User: The target is the bacterial addiction module toxin RelE: MTMLSASPSIKPVVWIGSTKADLRNFPEEVKDSIGFALYVAQQGGKHADAKPLRGFGSAGVLEIVEDHDGDTYRAVYTVRLAGRVYVLHAFQKKSKTGIETPKAEINLIKSRLKRAEEEHAAWLERRKGTKEHG

The starting nanobody, numbered sequentially like the target, is: EVQLVESGGGLVQPGGSLRLSCAASGFNFRYSIMSWVRQAPGKGLEWVATIGQNPSDTDYVDSVKGRFTISRDNAKKSLYLQMNSLRAEDTAVYYCARRLYWEDEPDYRGQGTLVTVSS

In silico complex, binder last:
């Protein structure tokens, strides 16, 4: 068996910070749904339920929202960094207001987007050593 | 809470056929990657086949291509493995496994069903 990464031309997922561990703690149904949305992104598509995150529209930052047992779960990722899908945040939101993402979560997403950009630049430099042209 | 229950194993002669089933619960079956893995006596686990959310997205270890067919029924939350042209080397405990799209390995596996291919 080769891993599903041996399937042709899918983008790898890159987990910024604790995002993989955070997602692992979600209910199983939520993990399945978010996982499929990330897989669609890995194939170059966009899941129908993925929406641009407010305040990040031009940065290609998307949010998938899953409701489960009265709670809301969110995964935030970007596809603008070519060749990879970077997961920036995964969190549960219990709504008192129901609408806005708390500022702490937004600040974390901004910070992790910067880290993703740095990681991506480093990855592109490594690829120059092994791939030169299209 | 995740449960995977395999069935359909048994004793079969070389060249025979068996159909394995796996009943799944406790997760969103329709969005999961499902696999069959097997363990021959005294050996480690060997991946056999995988099926994605789209039932046409299948992959098989080379030794079973053309003989085994993985399928799923999302309404019944069931995974299947049709095994044809069985050989002695197919003797193993077969496990149904769930893999998240973003993981490299299954995170849940059933207790298995024994398939014995013998004259």
């Amino acid at each position: 068996m080769t891993m599903l990464s041996a399937s042709p031309s899918i983008k790898p997922v890159v987990w910024i910070g604790s995002t993989k561990a955070d997602l692992r703690n979600f209910p199983e149904e939520v993990k399945d749904s978010i996982g499929f949305a990330l897989y669609v992104a890995q194939q170059g598509g966009k899941h129908a339920d993925a929406k641009p995150l407010r305040g990040f529209g031009s940065a290609g930052v998307l949010e998938i929202v899953e409701d489960h047992d009265g709670d809301t779960y969110r995964a935030v990722y970007t596809v603008r960094l070519a060749g990879r899908v970077y997961v920036l945040h995964a969190f549960q939101k219990k709504s008192k207001t129901g609408i806005e993402t708390p500022k702490a979560e937004i600040n974390l997403i901004k910070s992790r987007l910067k880290r993703a950009e740095e990681e991506h630049a480093a990855w592109l430099e490594r690829r120059k050593g092994t791939k030169e042209h299209g | 809470e995740v449960q995977l229950v395999e069935s359909g194993g048994g004793l079969v002669q070389p060249g025979g056929s068996l159909r394995l089933s796996c009943a799944a619960s406790g997760f969103n079956f329709r969005y999961s990657i499902m696999s069959w893995v097997r363990q021959a006596p005294g050996k480690g686990l060997e991946w056999v086949a995988t099926i994605g959310q789209n039932p046409s997205d299948t992959d098989y270890v080379d030794s079973v291509k053309g003989r085994f067919t993985i399928s799923r029924d999302n309404a019944k939350k069931s995974l299947y493995l049709q095994m044809n042209s069985l050989r002695a080397e197919d003797t193993a405990v077969y496990y149904c496994a769930r893999r998240l799209y973003w993981e490299d390995e299954p995170d849940y596996r059933g207790q298995g069903t024994l398939v014995t291919v013998s004259s």

Expert: All structures and binding outcomes here are predictions from modelled complexes, not measurements.

User: What does Y101R do to the predicted strength of the complex?

Expert: Tyr101, in the binder's CDR3, rests against the target's Gly35, Phe36 and Tyr39. The mutation is predicted to weaken the complex, so the starting design remains the template. The variant has no reliable pose, but a flexible, charged arginine probably suits this aromatic stretch of helix less than a flat ring does.

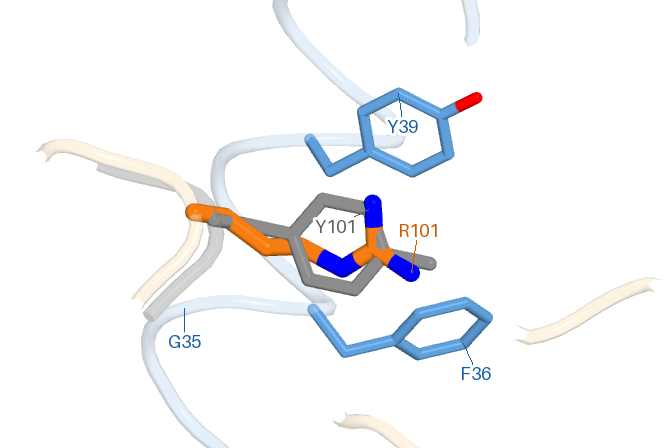
Y101R, with the old side chain gray, the new one orange, and target residues Gly35, Phe36 and Tyr39 blue. Throughout, dashed lines are the polar contacts of just the one model drawn; some don't hold up in repeat predictions, and the text doesn't count them.

User: How does G26R/W102I affect the computed favourability of binding?

Expert: Gly26 in CDR1 grazes target Glu28 and Glu29, while Trp102 in CDR3 lies against target Trp15, Lys20, Leu23, Lys31 and Gly35. Computed favourability goes down, and the pose is uncertain. Isoleucine may cover too little of the tryptophan's broad patch, though either mutation could be responsible.

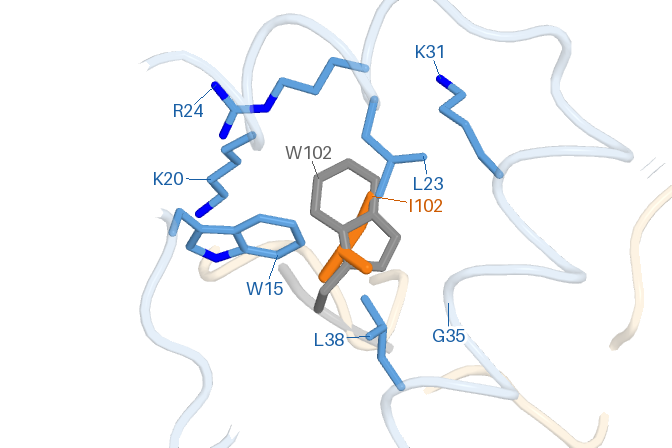
W102I among target residues including Trp15, Lys20, Leu23 and Lys31.

User: Is Q53F/Y101S expected to let the binder engage the target more strongly?

Expert: Gln53 in CDR2 touches target Phe36, as does binder Tyr101. No, the prediction is for weaker engagement, with no dependable placement. Serine's lack of a ring is a plausible cause, but its effect cannot be separated from that of Q53F.

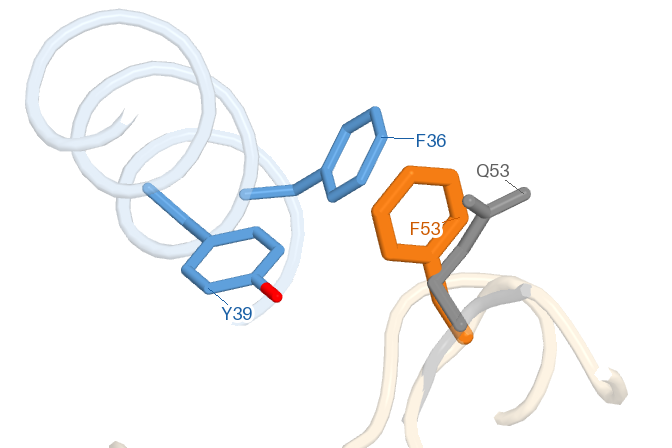
Q53F overlaid on the template's pose, near target Phe36 and Tyr39.

User: What does Q53Y/E103D do to the modelled complex?

Expert: Binder Gln53 contacts target Phe36, and Glu103 in CDR3 forms salt bridges with target Lys20 and Arg24. The pair weakens the modelled complex and leaves its geometry unclear. Aspartate keeps the charge but may be too short to reach both partners; the bulkier tyrosine could also contribute.

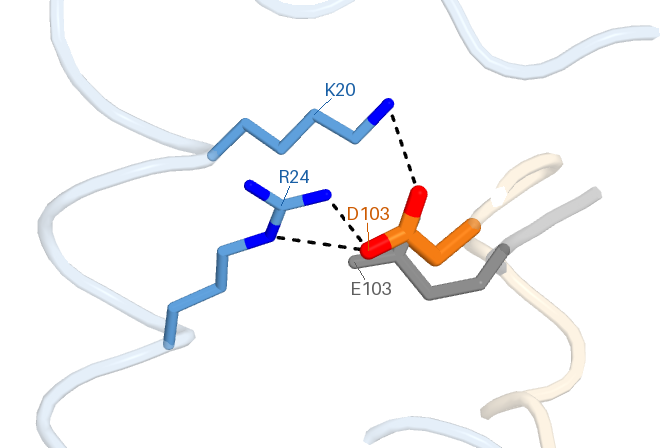
E103D with target Lys20 and Arg24.

User: How is predicted favourability affected by G26D/R99V?

Expert: Binder Gly26 sits at the edge of target Glu28 and Glu29, and Arg99 in CDR3 leans on target Leu4. Predicted favourability falls, with no trustworthy pose. The glutamates might repel the aspartate, or valine might alter the loop's packing.

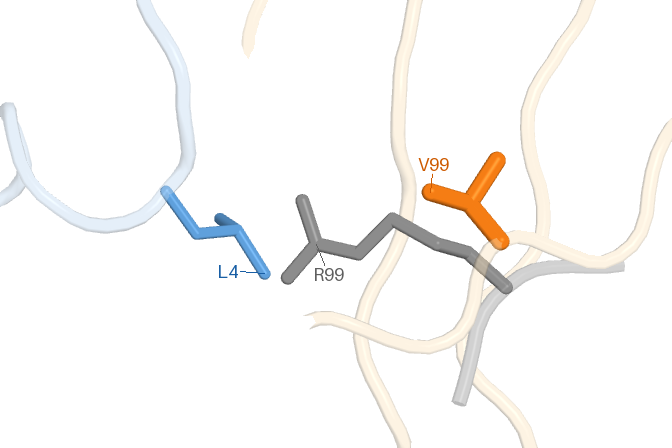
R99V superimposed on the template's pose, with target Leu4.

User: Does R99Y alone give stronger predicted engagement?

Expert: This changes only the arginine beside target Leu4. No, predicted engagement is weaker, and the new contacts are uncertain. Tyrosine can also pack against leucine, so the arginine may contribute something else, such as charge or support for CDR3.

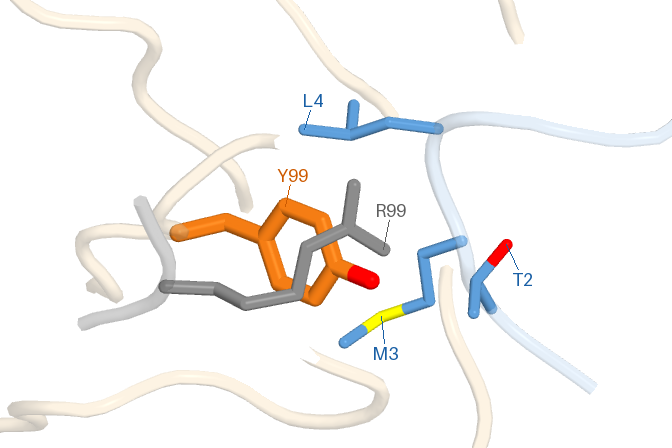
R99Y with target Thr2, Met3 and Leu4.

User: What does S32R do to the complex's computed strength?

Expert: The binder's Ser32, in CDR1, only brushes the target's Asp32. The computed complex is weaker and has no settled arrangement. A nearby opposite charge does not guarantee a salt bridge, and arginine may simply lack room here.

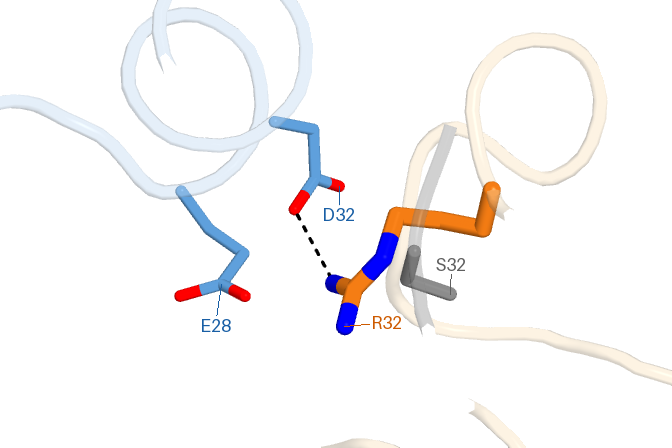
S32R with target Glu28 and Asp32.

User: How does F27H affect the predicted thermodynamic favourability of binding?

Expert: Phe27 in CDR1 lies against target Asp32. Predicted favourability goes up greatly, and this variant becomes the template. His27 touches the same aspartate, while the binder's pose shifts. A smaller, polar ring may suit these acidic surroundings better, although the contacts alone do not explain so large a gain.

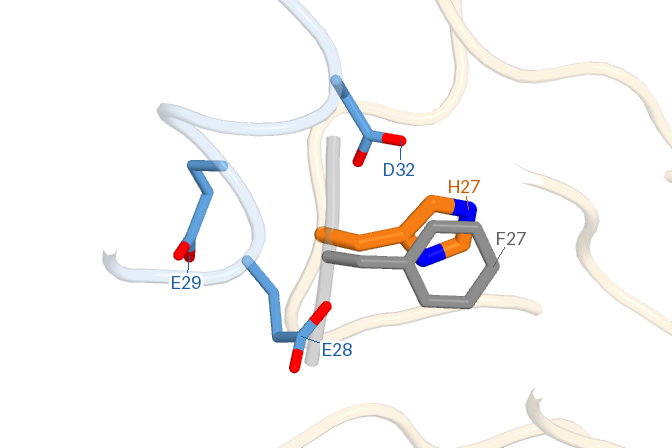
F27H with target Glu28, Glu29 and Asp32.

User: On that template, is D107K expected to make the binder engage more strongly?

Expert: Asp107 in CDR3 sits near a like charge, target Glu28. No, it is expected to engage far less strongly, and no convincing pose emerges. Reversing the charge looks attractive from that one contact, but the aspartate may help organise its own loop, which also carries Arg98 and Arg99.

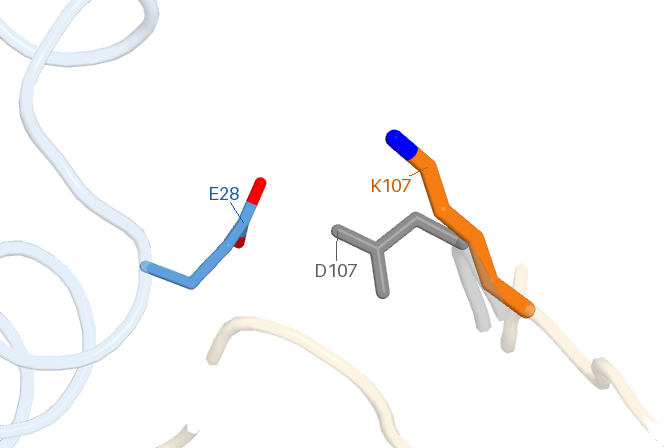
D107K laid over the template's pose, with target Glu28.

User: What does Y31F/Y101G do to the strength of the modelled complex?

Expert: Tyr31 in CDR1 meets target Asp32, Ser33 and Phe36, and binder Tyr101 covers target Gly35, Phe36 and Tyr39. The modelled complex is far weaker. The binder adopts a different pose in which neither new residue keeps a steady hold on the target. Losing a ring and loosening CDR3 could explain this, though the missing Tyr31 hydroxyl may matter too.

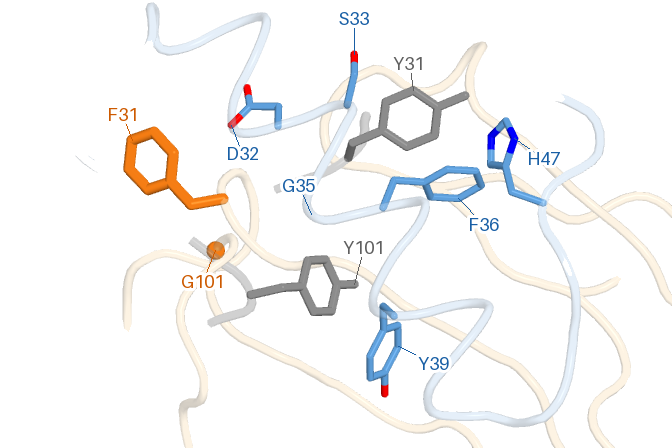
Y31F/Y101G with target residues including Asp32, Ser33, Phe36 and Tyr39.

User: How does computed favourability respond to H27F/Q53Y?

Expert: Binder His27 touches target Asp32, and binder Gln53 touches target Phe36. Computed favourability drops sharply, leaving the pose in doubt. Undoing the helpful histidine mutation probably accounts for much of this, while the share due to Q53Y is unknown.

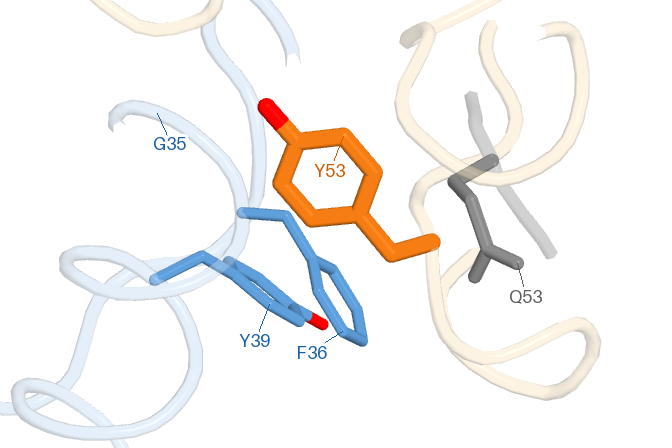
Q53Y with target Gly35, Phe36 and Tyr39.

User: Does G26S let the binder engage more strongly in the predictions?

Expert: Binder Gly26 makes only glancing contact with target Glu28 and Glu29. No, predicted engagement is much weaker, without a reliable placement. Every variant replacing this glycine fares worse, and this one isolates it, suggesting that CDR1 needs a backbone shape or tight space that favours glycine.

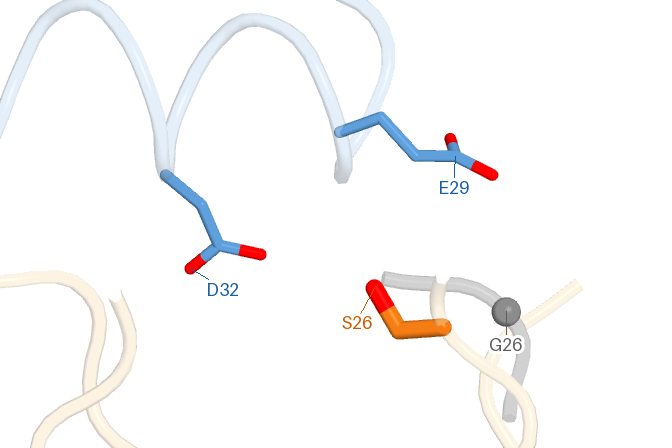
G26S overlaid on the template's pose, with target Glu29 and Asp32.

User: What does Y31A do to the complex's predicted strength?

Expert: Binder Tyr31 spans target Asp32, Ser33 and Phe36. The mutation greatly weakens the predicted complex, and its contacts cannot be assigned with confidence. Alanine's methyl group is probably too small to cover that turn of helix.

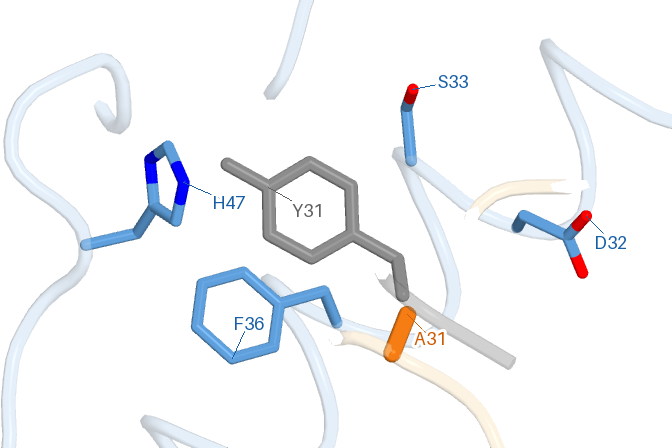
Y31A with target Asp32, Ser33, Phe36 and His47.

User: How is modelled favourability affected by W102D?

Expert: In the current template, Trp102 nestles against target Trp15, Leu23, Lys31 and Gly35. Modelled favourability falls steeply, with no well-defined pose. Aspartate likely gives up broad nonpolar packing and brings a charge that is costly to bury.

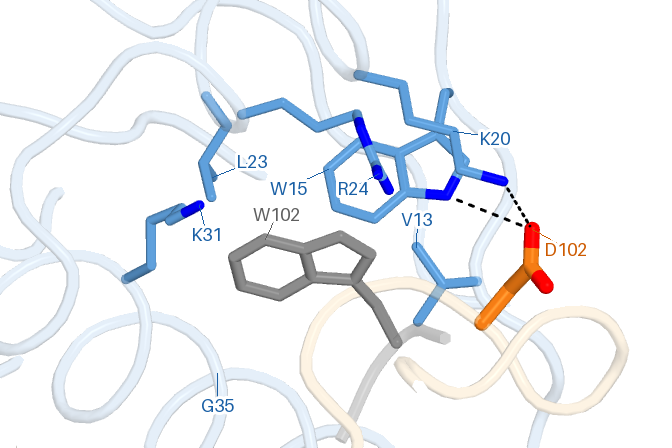
W102D among target residues including Trp15, Leu23, Lys31 and Gly35.

User: Is stronger engagement expected from D107Y/Y108G?

Expert: Binder Asp107 lies near target Glu28, and its CDR3 neighbour Tyr108 both touches and hydrogen bonds to that glutamate. No, expected engagement is far weaker, and the arrangement is uncertain. Glycine cannot supply the tyrosine's interactions, but Asp107 is also sensitive to mutation, so neither can take sole blame.

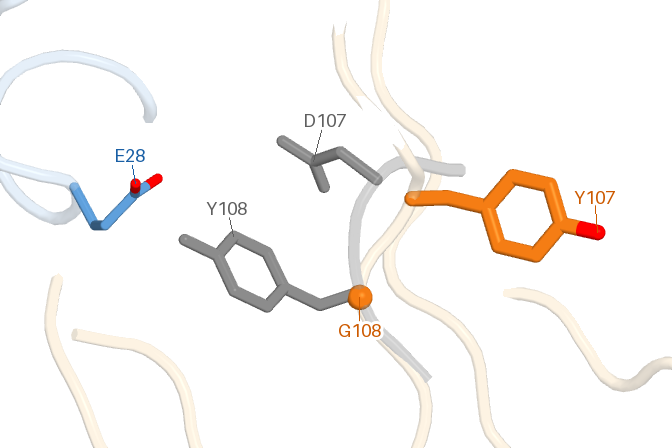
D107Y/Y108G superimposed on the template's pose, with target Glu28.

User: What does N28A do to the computed complex?

Expert: Asn28 in CDR1 contacts target Glu29 and Asp32, with a backbone hydrogen bond to that aspartate and another hydrogen bond to target Ser33. The computed complex weakens greatly and lacks a dependable pose. Alanine has no polar side chain, so it probably disrupts the network positioning CDR1.

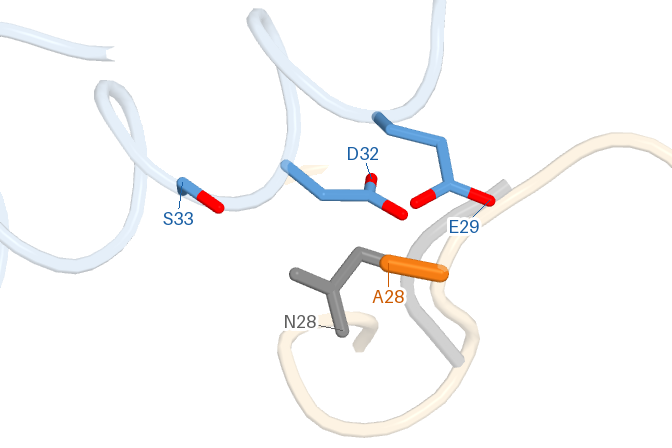
N28A with target Glu29, Asp32 and Ser33.

User: How does I33V/D104P affect predicted favourability?

Expert: Ile33 in CDR1 touches target Leu4 in the starting design, but in the template neither it nor CDR3's Asp104 has a consistent target contact. Predicted favourability goes up, and both mutations join the template. Val33 and Pro104 also lack steady contacts, so the interface offers no direct explanation. Proline may stiffen CDR3, or valine may adjust packing within the binder.

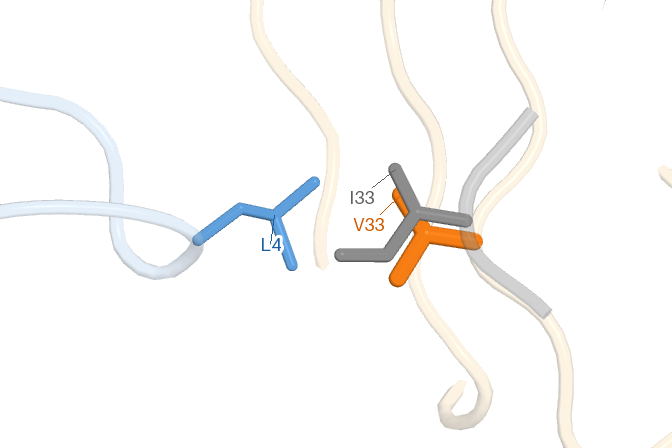
I33V with target Leu4.

User: Is G52L/L100F predicted to let the binder engage more strongly?

Expert: Gly52 in CDR2 has no lasting target contact, while Leu100 in CDR3 rests on target Lys31 and Asp32. No, predicted engagement is far weaker, so the template stands. Binder Leu52 now reaches target Leu4 and Tyr39, and Phe100 keeps the leucine's partners. Extra bulk at either site may strain the loops despite the added contact.

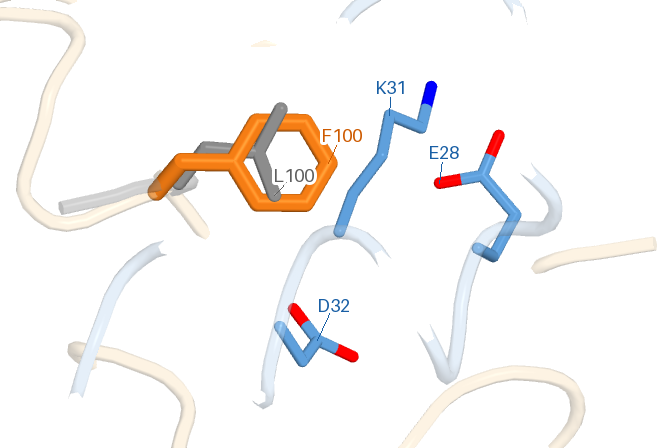
L100F with target Glu28, Lys31 and Asp32.

User: Which design is best overall?

Expert: The F27H/I33V/D104P variant has a confidently modelled interface and is predicted to bind far better than the start. Its sequence is: EVQLVESGGGLVQPGGSLRLSCAASGHNFRYSVMSWVRQAPGKGLEWVATIGQNPSDTDYVDSVKGRFTISRDNAKKSLYLQMNSLRAEDTAVYYCARRLYWEPEPDYRGQGTLVTVSS

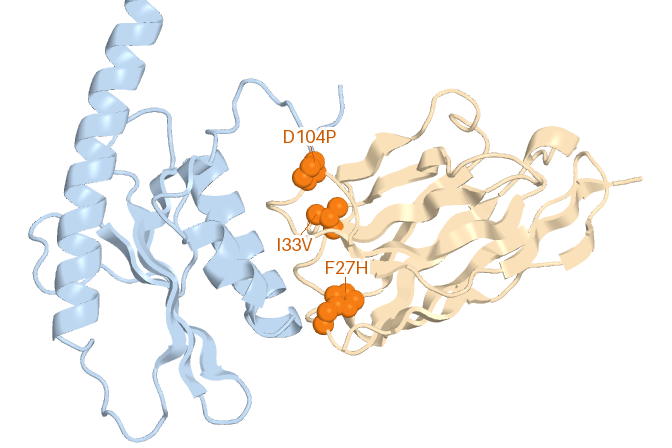
The whole final complex, with the target pale blue, the binder pale orange and the F27H/I33V/D104P side chains as orange spheres.

User: What does this target want from a binder?

Expert: The predictions favour aromatic cover for its helical surface: binder Tyr31 and Tyr101 around target Phe36, and binder Trp102 against target Trp15 and Leu23, with the binder's Gln53 and Leu100 packing alongside.

Around the target's acidic Glu28, Glu29 and Asp32, they favour polar binder partners: histidine over phenylalanine at 27, and a hydrogen-bonding asparagine at 28. The best model also keeps binder Tyr108 hydrogen bonded to target Glu28, and salt bridges from binder Arg98 to target Glu28 and Asp32 and from binder Glu103 to target Lys20 and Arg24, though no variant isolates these.

Within the binder's loops, the predictions favour keeping Gly26, Ser32, Arg99 and Asp107, and taking Val33 and Pro104 together. They argue against stripping the aromatic rings at 31, 101 and 102, enlarging 52 and 100 together, or adding a positive charge merely because a target acid is nearby.